Designing a helical minibinder against a bacterial DUF7660 domain-containing protein

The site on this bacterial DUF7660 domain-containing protein posed a problem of mixed chemistry. Its helices and adjoining loops presented aromatic and aliphatic side chains among lysines and glutamates, so a binder had to cover nonpolar surface while accommodating charges of both signs. Structures and outcomes alike were computed, not measured, with each effect inferred by comparing predicted interfaces.

Target sequence: MTIYMERKEINTKNDFQKFMEEIIFDFKNNKSSWENNNLKLFLEATLEYYRDIDGFYNNMNIKIDSEIPTWQLFADIITGAKYYE

The starting binder, 84 residues long, met the site with two helices: DDEEDEDELMEKALKKMLEMMEAMKKKYKKAKAKIKEEAEEEGEEEEEEEVEEKLKRLKKKMSKKHGKLFASIIEEFADAEEED

Predicted starting complex, target first:
Amino acid sequence: MTIYMERKEINTKNDFQKFMEEIIFDFKNNKSSWENNNLKLFLEATLEYYRDIDGFYNNMNIKIDSEIPTWQLFADIITGAKYYE
Amino acid sequence: DDEEDEDELMEKALKKMLEMMEAMKKKYKKAKAKIKEEAEEEGEEEEEEEVEEKLKRLKKKMSKKHGKLFASIIEEFADAEEED
Repeated sequence: MTIYMERKEINTKNDFQKFMEEIIFDFKNNKSSWENNNLKLFLEATLEYYRDIDGFYNNMNIKIDSEIPTWQLFADIITGAKYYE
Repeated sequence: DDEEDEDELMEKALKKMLEMMEAMKKKYKKAKAKIKEEAEEEGEEEEEEEVEEKLKRLKKKMSKKHGKLFASIIEEFADAEEED
């Protein structure tokens, strides 16, 4: 199950660094709230969700080209990987 | 003594991802700029369709690099637990 959460705009490297710090904190302190709640499950989900993220974008009418490497794309992949089965 | 717990490995994996993602973005930016610069140097005879085809191929290459980035992180950090 993929859970869409309120998205933050991630436009710069600094935005992404802050996002990553929040992800690390969340993993350490709220691990049980993640479906993919250990390192291996989470990392495997990043690859699998990346392959499926166009479906998410199409369903939500989000106009992001998943072939272009952007900070927002990467943040969306990581966020979804917390829950993507 | 150098054994890392899962939280530290997650932090290292995400920091490595950041480095690879930044490198990938820089490579894309450089390649895209080079395609447009070469089109200008050859003058107005290069058609926009040829430039768009080059950009489309660049994007397909980047799409493959996304998968390789995540696979590389899995190999590096999923294997760390087995090298105790």

Each candidate carried substitutions in the parent, the best design up to that point.

(1) E6T/K25H/M62V/S63G was disfavored by the calculation, and the starting design remained the parent. In binder helix 1, Glu6 had formed a salt bridge with target Lys31 and a hydrogen bond to the Leu39 backbone; threonine made no steady contact. His25 kept the lysine's contacts with target Pro69 and Trp71 but lost Thr70 and Phe74. In helix 2, Val62 still met target Pro69, while Gly63 gave up hydrogen bonds to Tyr50. The cost could not be assigned to any one substitution.

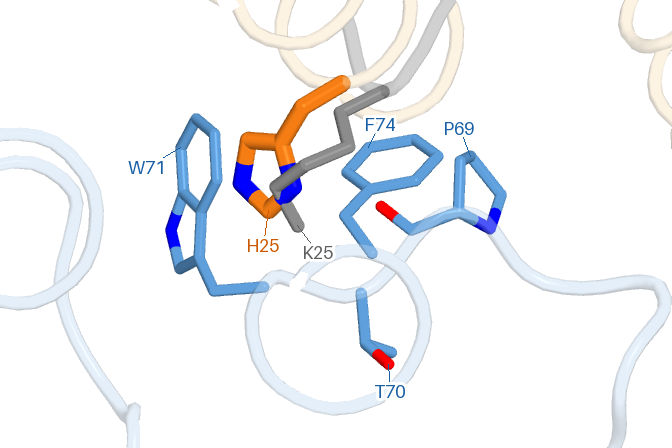
K25H near target Pro69, Thr70, Trp71 and Phe74, with the old side chain gray, the new one orange and target residues blue. Dashes in these pictures mark polar contacts in a single prediction; some don't hold up in repeat predictions, and the text doesn't count them.

(2) H66I, in helix 2, was favored by the calculation and became the parent. Histidine had lain against target Tyr50, Glu67, Pro69, Leu73 and Phe74, whereas isoleucine touched only Tyr50, Pro69 and Phe74. This largely nonpolar patch probably suited a hydrocarbon better than a polar ring, which is costly to remove from water.

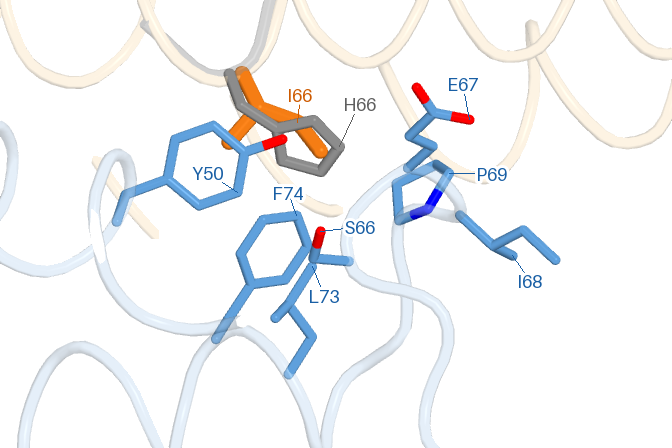
H66I among target Tyr50, Glu67, Pro69, Leu73 and Phe74.

(3) A71K made no appreciable difference and was not kept. Both side chains at this helix 2 position only grazed target Leu47, suggesting an edge with room for a long, charged residue.

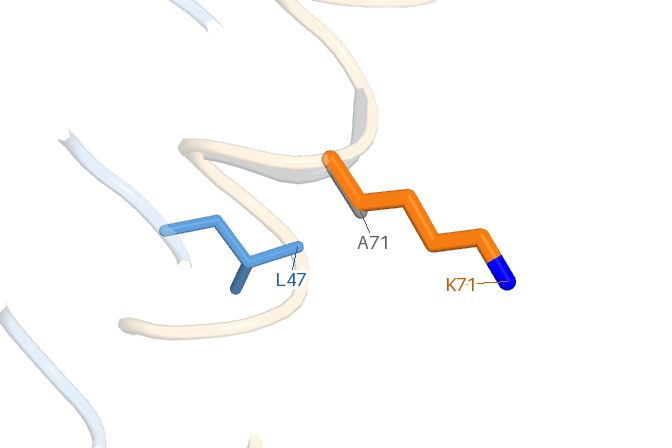
A71K beside target Leu47.

(4) The calculation strongly disfavored E6R/L18F/E22L/I66L, and it was dropped. Arg6 lost the glutamate's steady contacts, including the salt bridge to target Lys31, whose charge it now shared. Further along helix 1, Phe18 lost target Met20, and Leu22 could not pair with Lys13 as glutamate had. In helix 2, Leu66 no longer reached target Pro69. Any of these losses might have contributed.

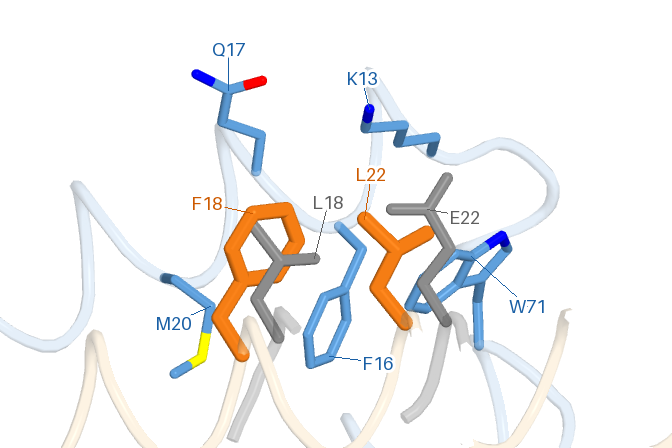
L18F and E22L facing target Lys13, Phe16, Gln17, Met20 and Trp71.

(5) L18M left the prediction essentially unchanged, so the parent stood. Leucine had touched target Lys13, Phe16, Gln17, Met20 and Trp71, while methionine retained only Phe16 and Gln17. Binder Met17 picked up target Ile78, perhaps offsetting the loss.

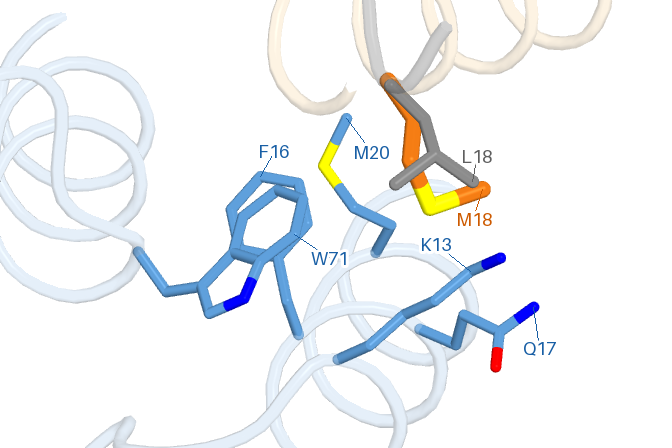
L18M with target Lys13, Phe16, Gln17, Met20 and Trp71.

(6) E22I was neither favored nor disfavored, and was set aside. Isoleucine rested against target Lys13 and Trp71, as glutamate had, without the salt bridge to Lys13. That ion pair apparently mattered little, as is common where water competes for the charges.

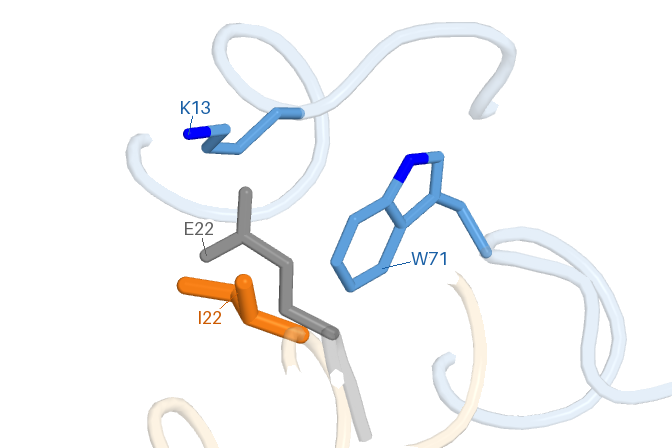
E22I next to target Lys13 and Trp71.

(7) The calculation favored K15R/L18M/K25H/G67E, which became the new parent. In helix 1, Lys15 had made no steady contact, but arginine paired with target Glu21 and lay against Ile24. Met18 touched target Phe16, Gln17 and Met20, while His25 traded the lysine's broader contacts for a hydrogen bond and packing with Trp71. In helix 2, Gly67 had only brushed target Leu47 and Tyr50; glutamate covered both and formed a salt bridge with Arg51. The new ion pairs were a plausible source of the gain, especially as L18M alone had been neutral, but neither was tested separately.

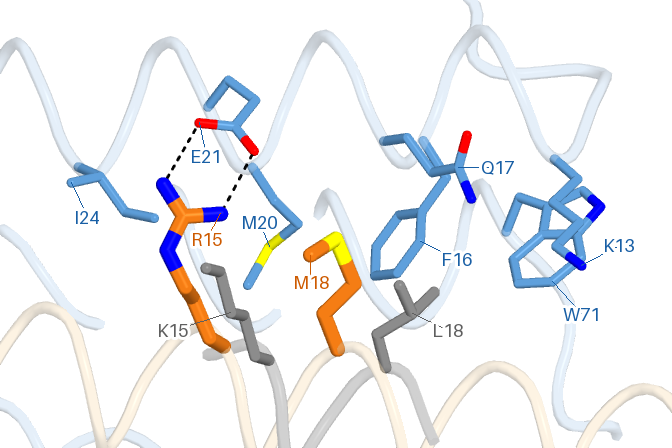
L18M and K15R along target Phe16, Gln17, Met20, Glu21 and Ile24.

(8) Y28W had no clear effect and was not adopted. Tyrosine and tryptophan at this helix 1 position both contacted Ile68 and Pro69 in a target loop, so the larger ring found no new partner.

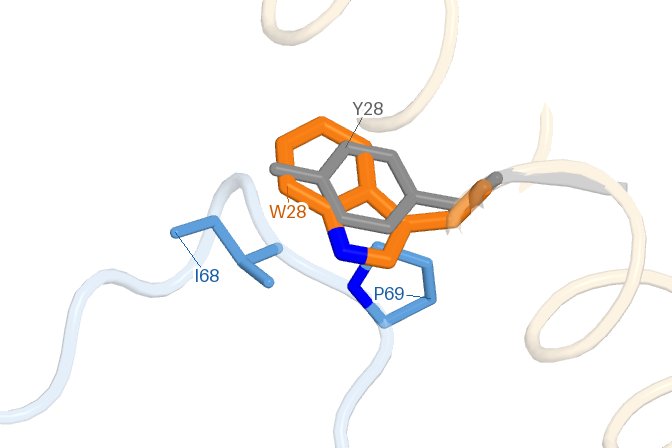
Y28W against target Ile68 and Pro69.

(9) E11K was disfavored by the calculation and discarded. In helix 1, Glu11 had touched target Ile24 and formed a salt bridge with Lys28; lysine kept only Ile24. Binder Leu14, Arg15 and Met17 also lost packing contacts. A positive charge so near target Lys28 was probably unwelcome.

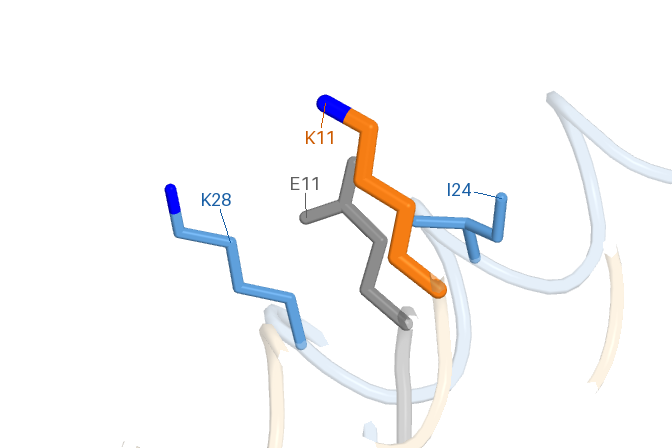
E11K near target Ile24 and Lys28.

(10) With F70L the result was about the same, and the parent was retained. Leucine preserved this helix 2 position's contacts with target Thr46, Leu47 and Tyr50, though it fell short of Ile77. A smaller nonpolar side chain seemed sufficient.

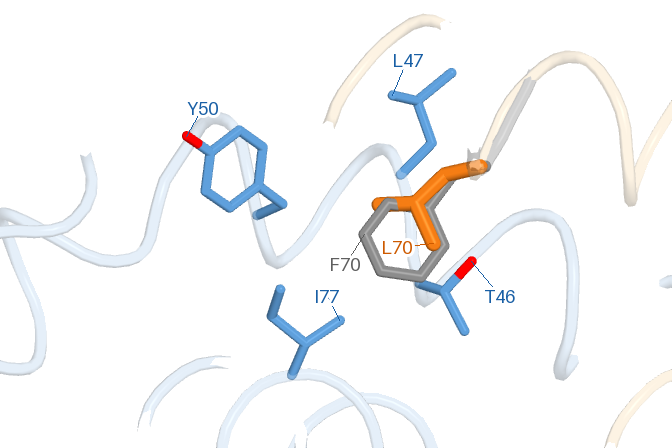
F70L among target Thr46, Leu47, Tyr50 and Ile77.

(11) The calculation was indifferent to F77Y, which was not carried forward. Either ring, on helix 2, made only glancing contact with target Leu39 and Leu43, and the added hydroxyl gained no target partner.

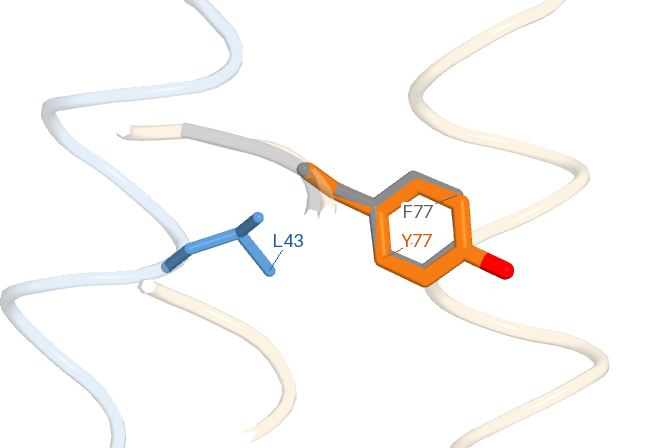
F77Y beside target Leu43.

(12) Y28F also came out level with the parent and was left behind. Phenylalanine kept the tyrosine's contacts with target Ile68 and Pro69, suggesting that the hydroxyl was dispensable.

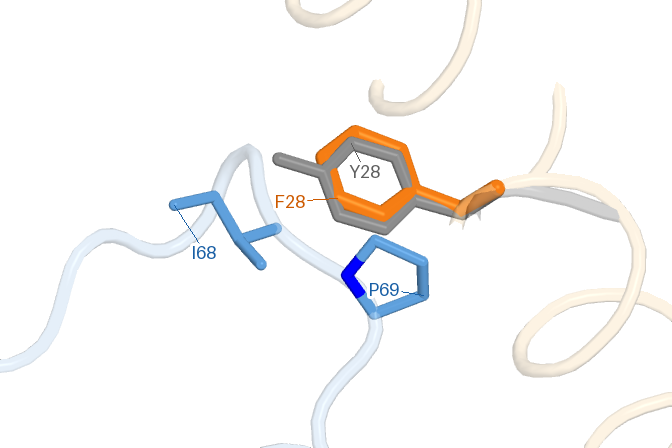
Y28F against target Ile68 and Pro69.

(13) E3A/M62L/S63K/F70R was disfavored, leaving the parent in place. At the start of helix 1, Ala3 lost a salt bridge to target Lys31. In helix 2, Leu62 still met target Pro69, and Lys63 touched Tyr50 where serine had touched target Glu67. Arg70 abandoned the phenylalanine's partners, target Thr46, Leu47, Tyr50 and Ile77, for Leu43 and Glu44. Vacating that largely hydrophobic patch was a likely cost, although it was not isolated.

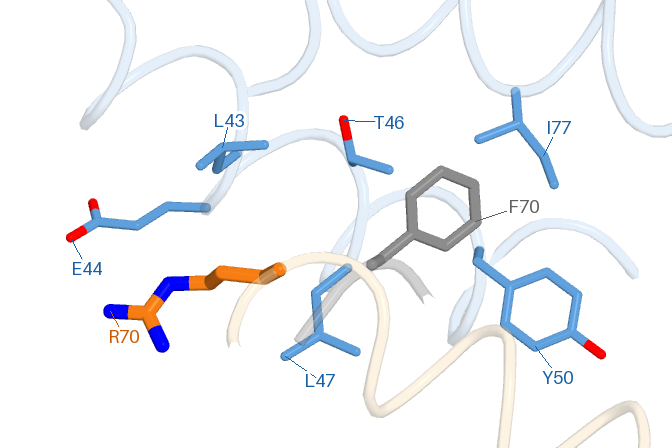
F70R with target Leu43, Glu44, Thr46, Leu47, Tyr50 and Ile77.

(14) E6Q/E11Q/L14V/E82L produced no real change and was not kept. Gln6 preserved the hydrogen bond to the target Leu39 backbone. Val14 held target Met20 and Ile24 but lost Ile23 and Phe42. Gln11 and, in helix 2, Leu82 gave up salt bridges to target Lys28 and Lys40, respectively. The contrast with E11K suggested that reversing the charge at position 11 cost more than removing it.

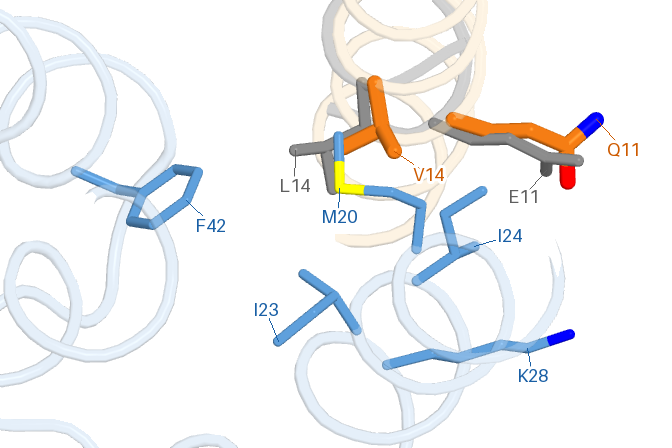
L14V and E11Q facing target Met20, Ile23, Ile24, Lys28 and Phe42.

(15) The calculation did not distinguish E6D/E22I/M62F/F70L from the parent, which stayed. The shorter Asp6 lost the hydrogen bond to target Leu39, while Ile22 exchanged one to Gln17 for packing on Phe16 and Gln17. Phe62 met target Pro69 as methionine had, and Leu70 again missed Ile77. Small gains and losses may have cancelled.

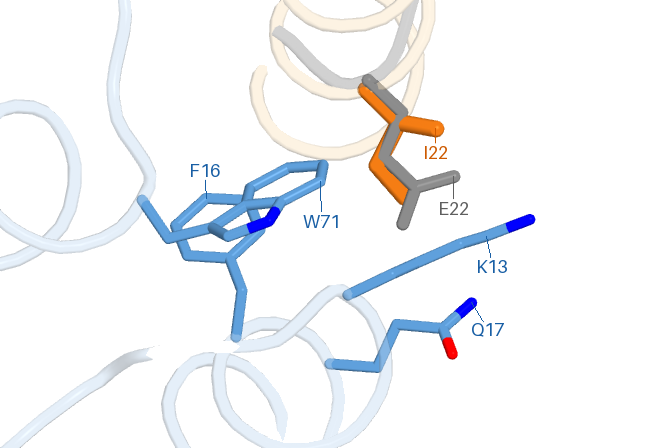
E22I with target Lys13, Phe16, Gln17 and Trp71.

(16) D7G/M10R/M18F/E81G was disfavored by the calculation and was not adopted. In helix 1, Gly7 lost the aspartate's salt bridge to target Lys31. Met10 had nestled against target Phe27, Leu39 and Phe42; arginine hydrogen-bonded to the backbones of Phe27 and Asn37, but lost Phe42 and brought positive charge close to Lys31. Phe18 kept the methionine's partners, and position 81 in helix 2 had hardly engaged the target. The altered charges near Lys31 offered one explanation, though the glycines might also have weakened the helices.

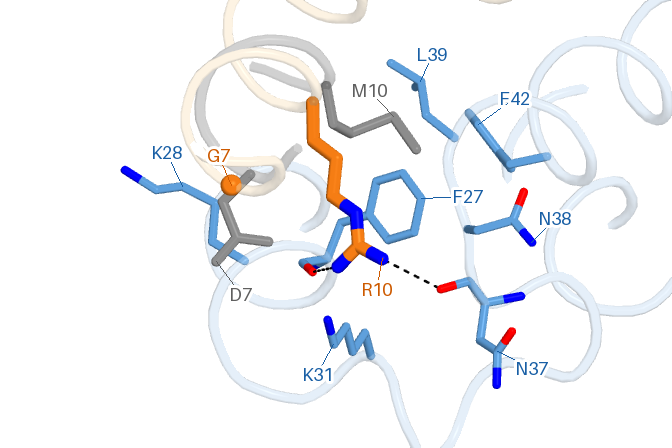
M10R and D7G near target Phe27, Lys28, Lys31, Asn37, Leu39 and Phe42.

The best design overall was candidate 7, which carried K15R/L18M/K25H/H66I/G67E. The calculation favored it by a large margin over the start, and its interface was predicted with confidence.

Final sequence: DDEEDEDELMEKALRKMMEMMEAMHKKYKKAKAKIKEEAEEEGEEEEEEEVEEKLKRLKKKMSKKIEKLFASIIEEFADAEEED

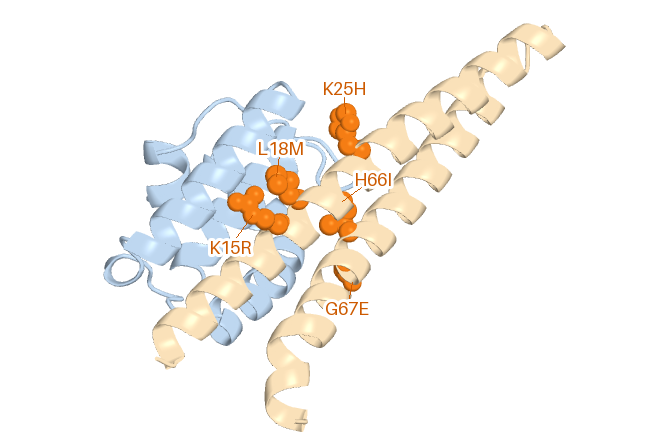
The final complex, with the target pale blue, the binder pale orange and side chains that differ from the start as orange spheres.

Taken together, the predictions favored a nonpolar core bordered by complementary charges. Binder positions 10, 14, 18 and 21 covered the target surface around Phe16, Met20 and Phe27 with hydrophobic side chains, while positions 70, 73 and 74 covered the region of Leu43 and Leu47. Isoleucine at 66, against target Tyr50 and Pro69, was the only substitution favored on its own. Position 28 accepted each aromatic ring tried, and position 70 accepted phenylalanine or leucine. Binder Arg15 opposite target Glu21, His25 beside Trp71 and binder Glu67 opposite Arg51 were favored as a group with Met18.

Near target Lys28 and Lys31, the predictions supported acidic or neutral polar residues and argued against lysine at binder position 11. More tentatively, because they appeared only in combinations, arginine at 6, 10 or 70, phenylalanine at 18 and glycine at 7 or 63 were choices to avoid.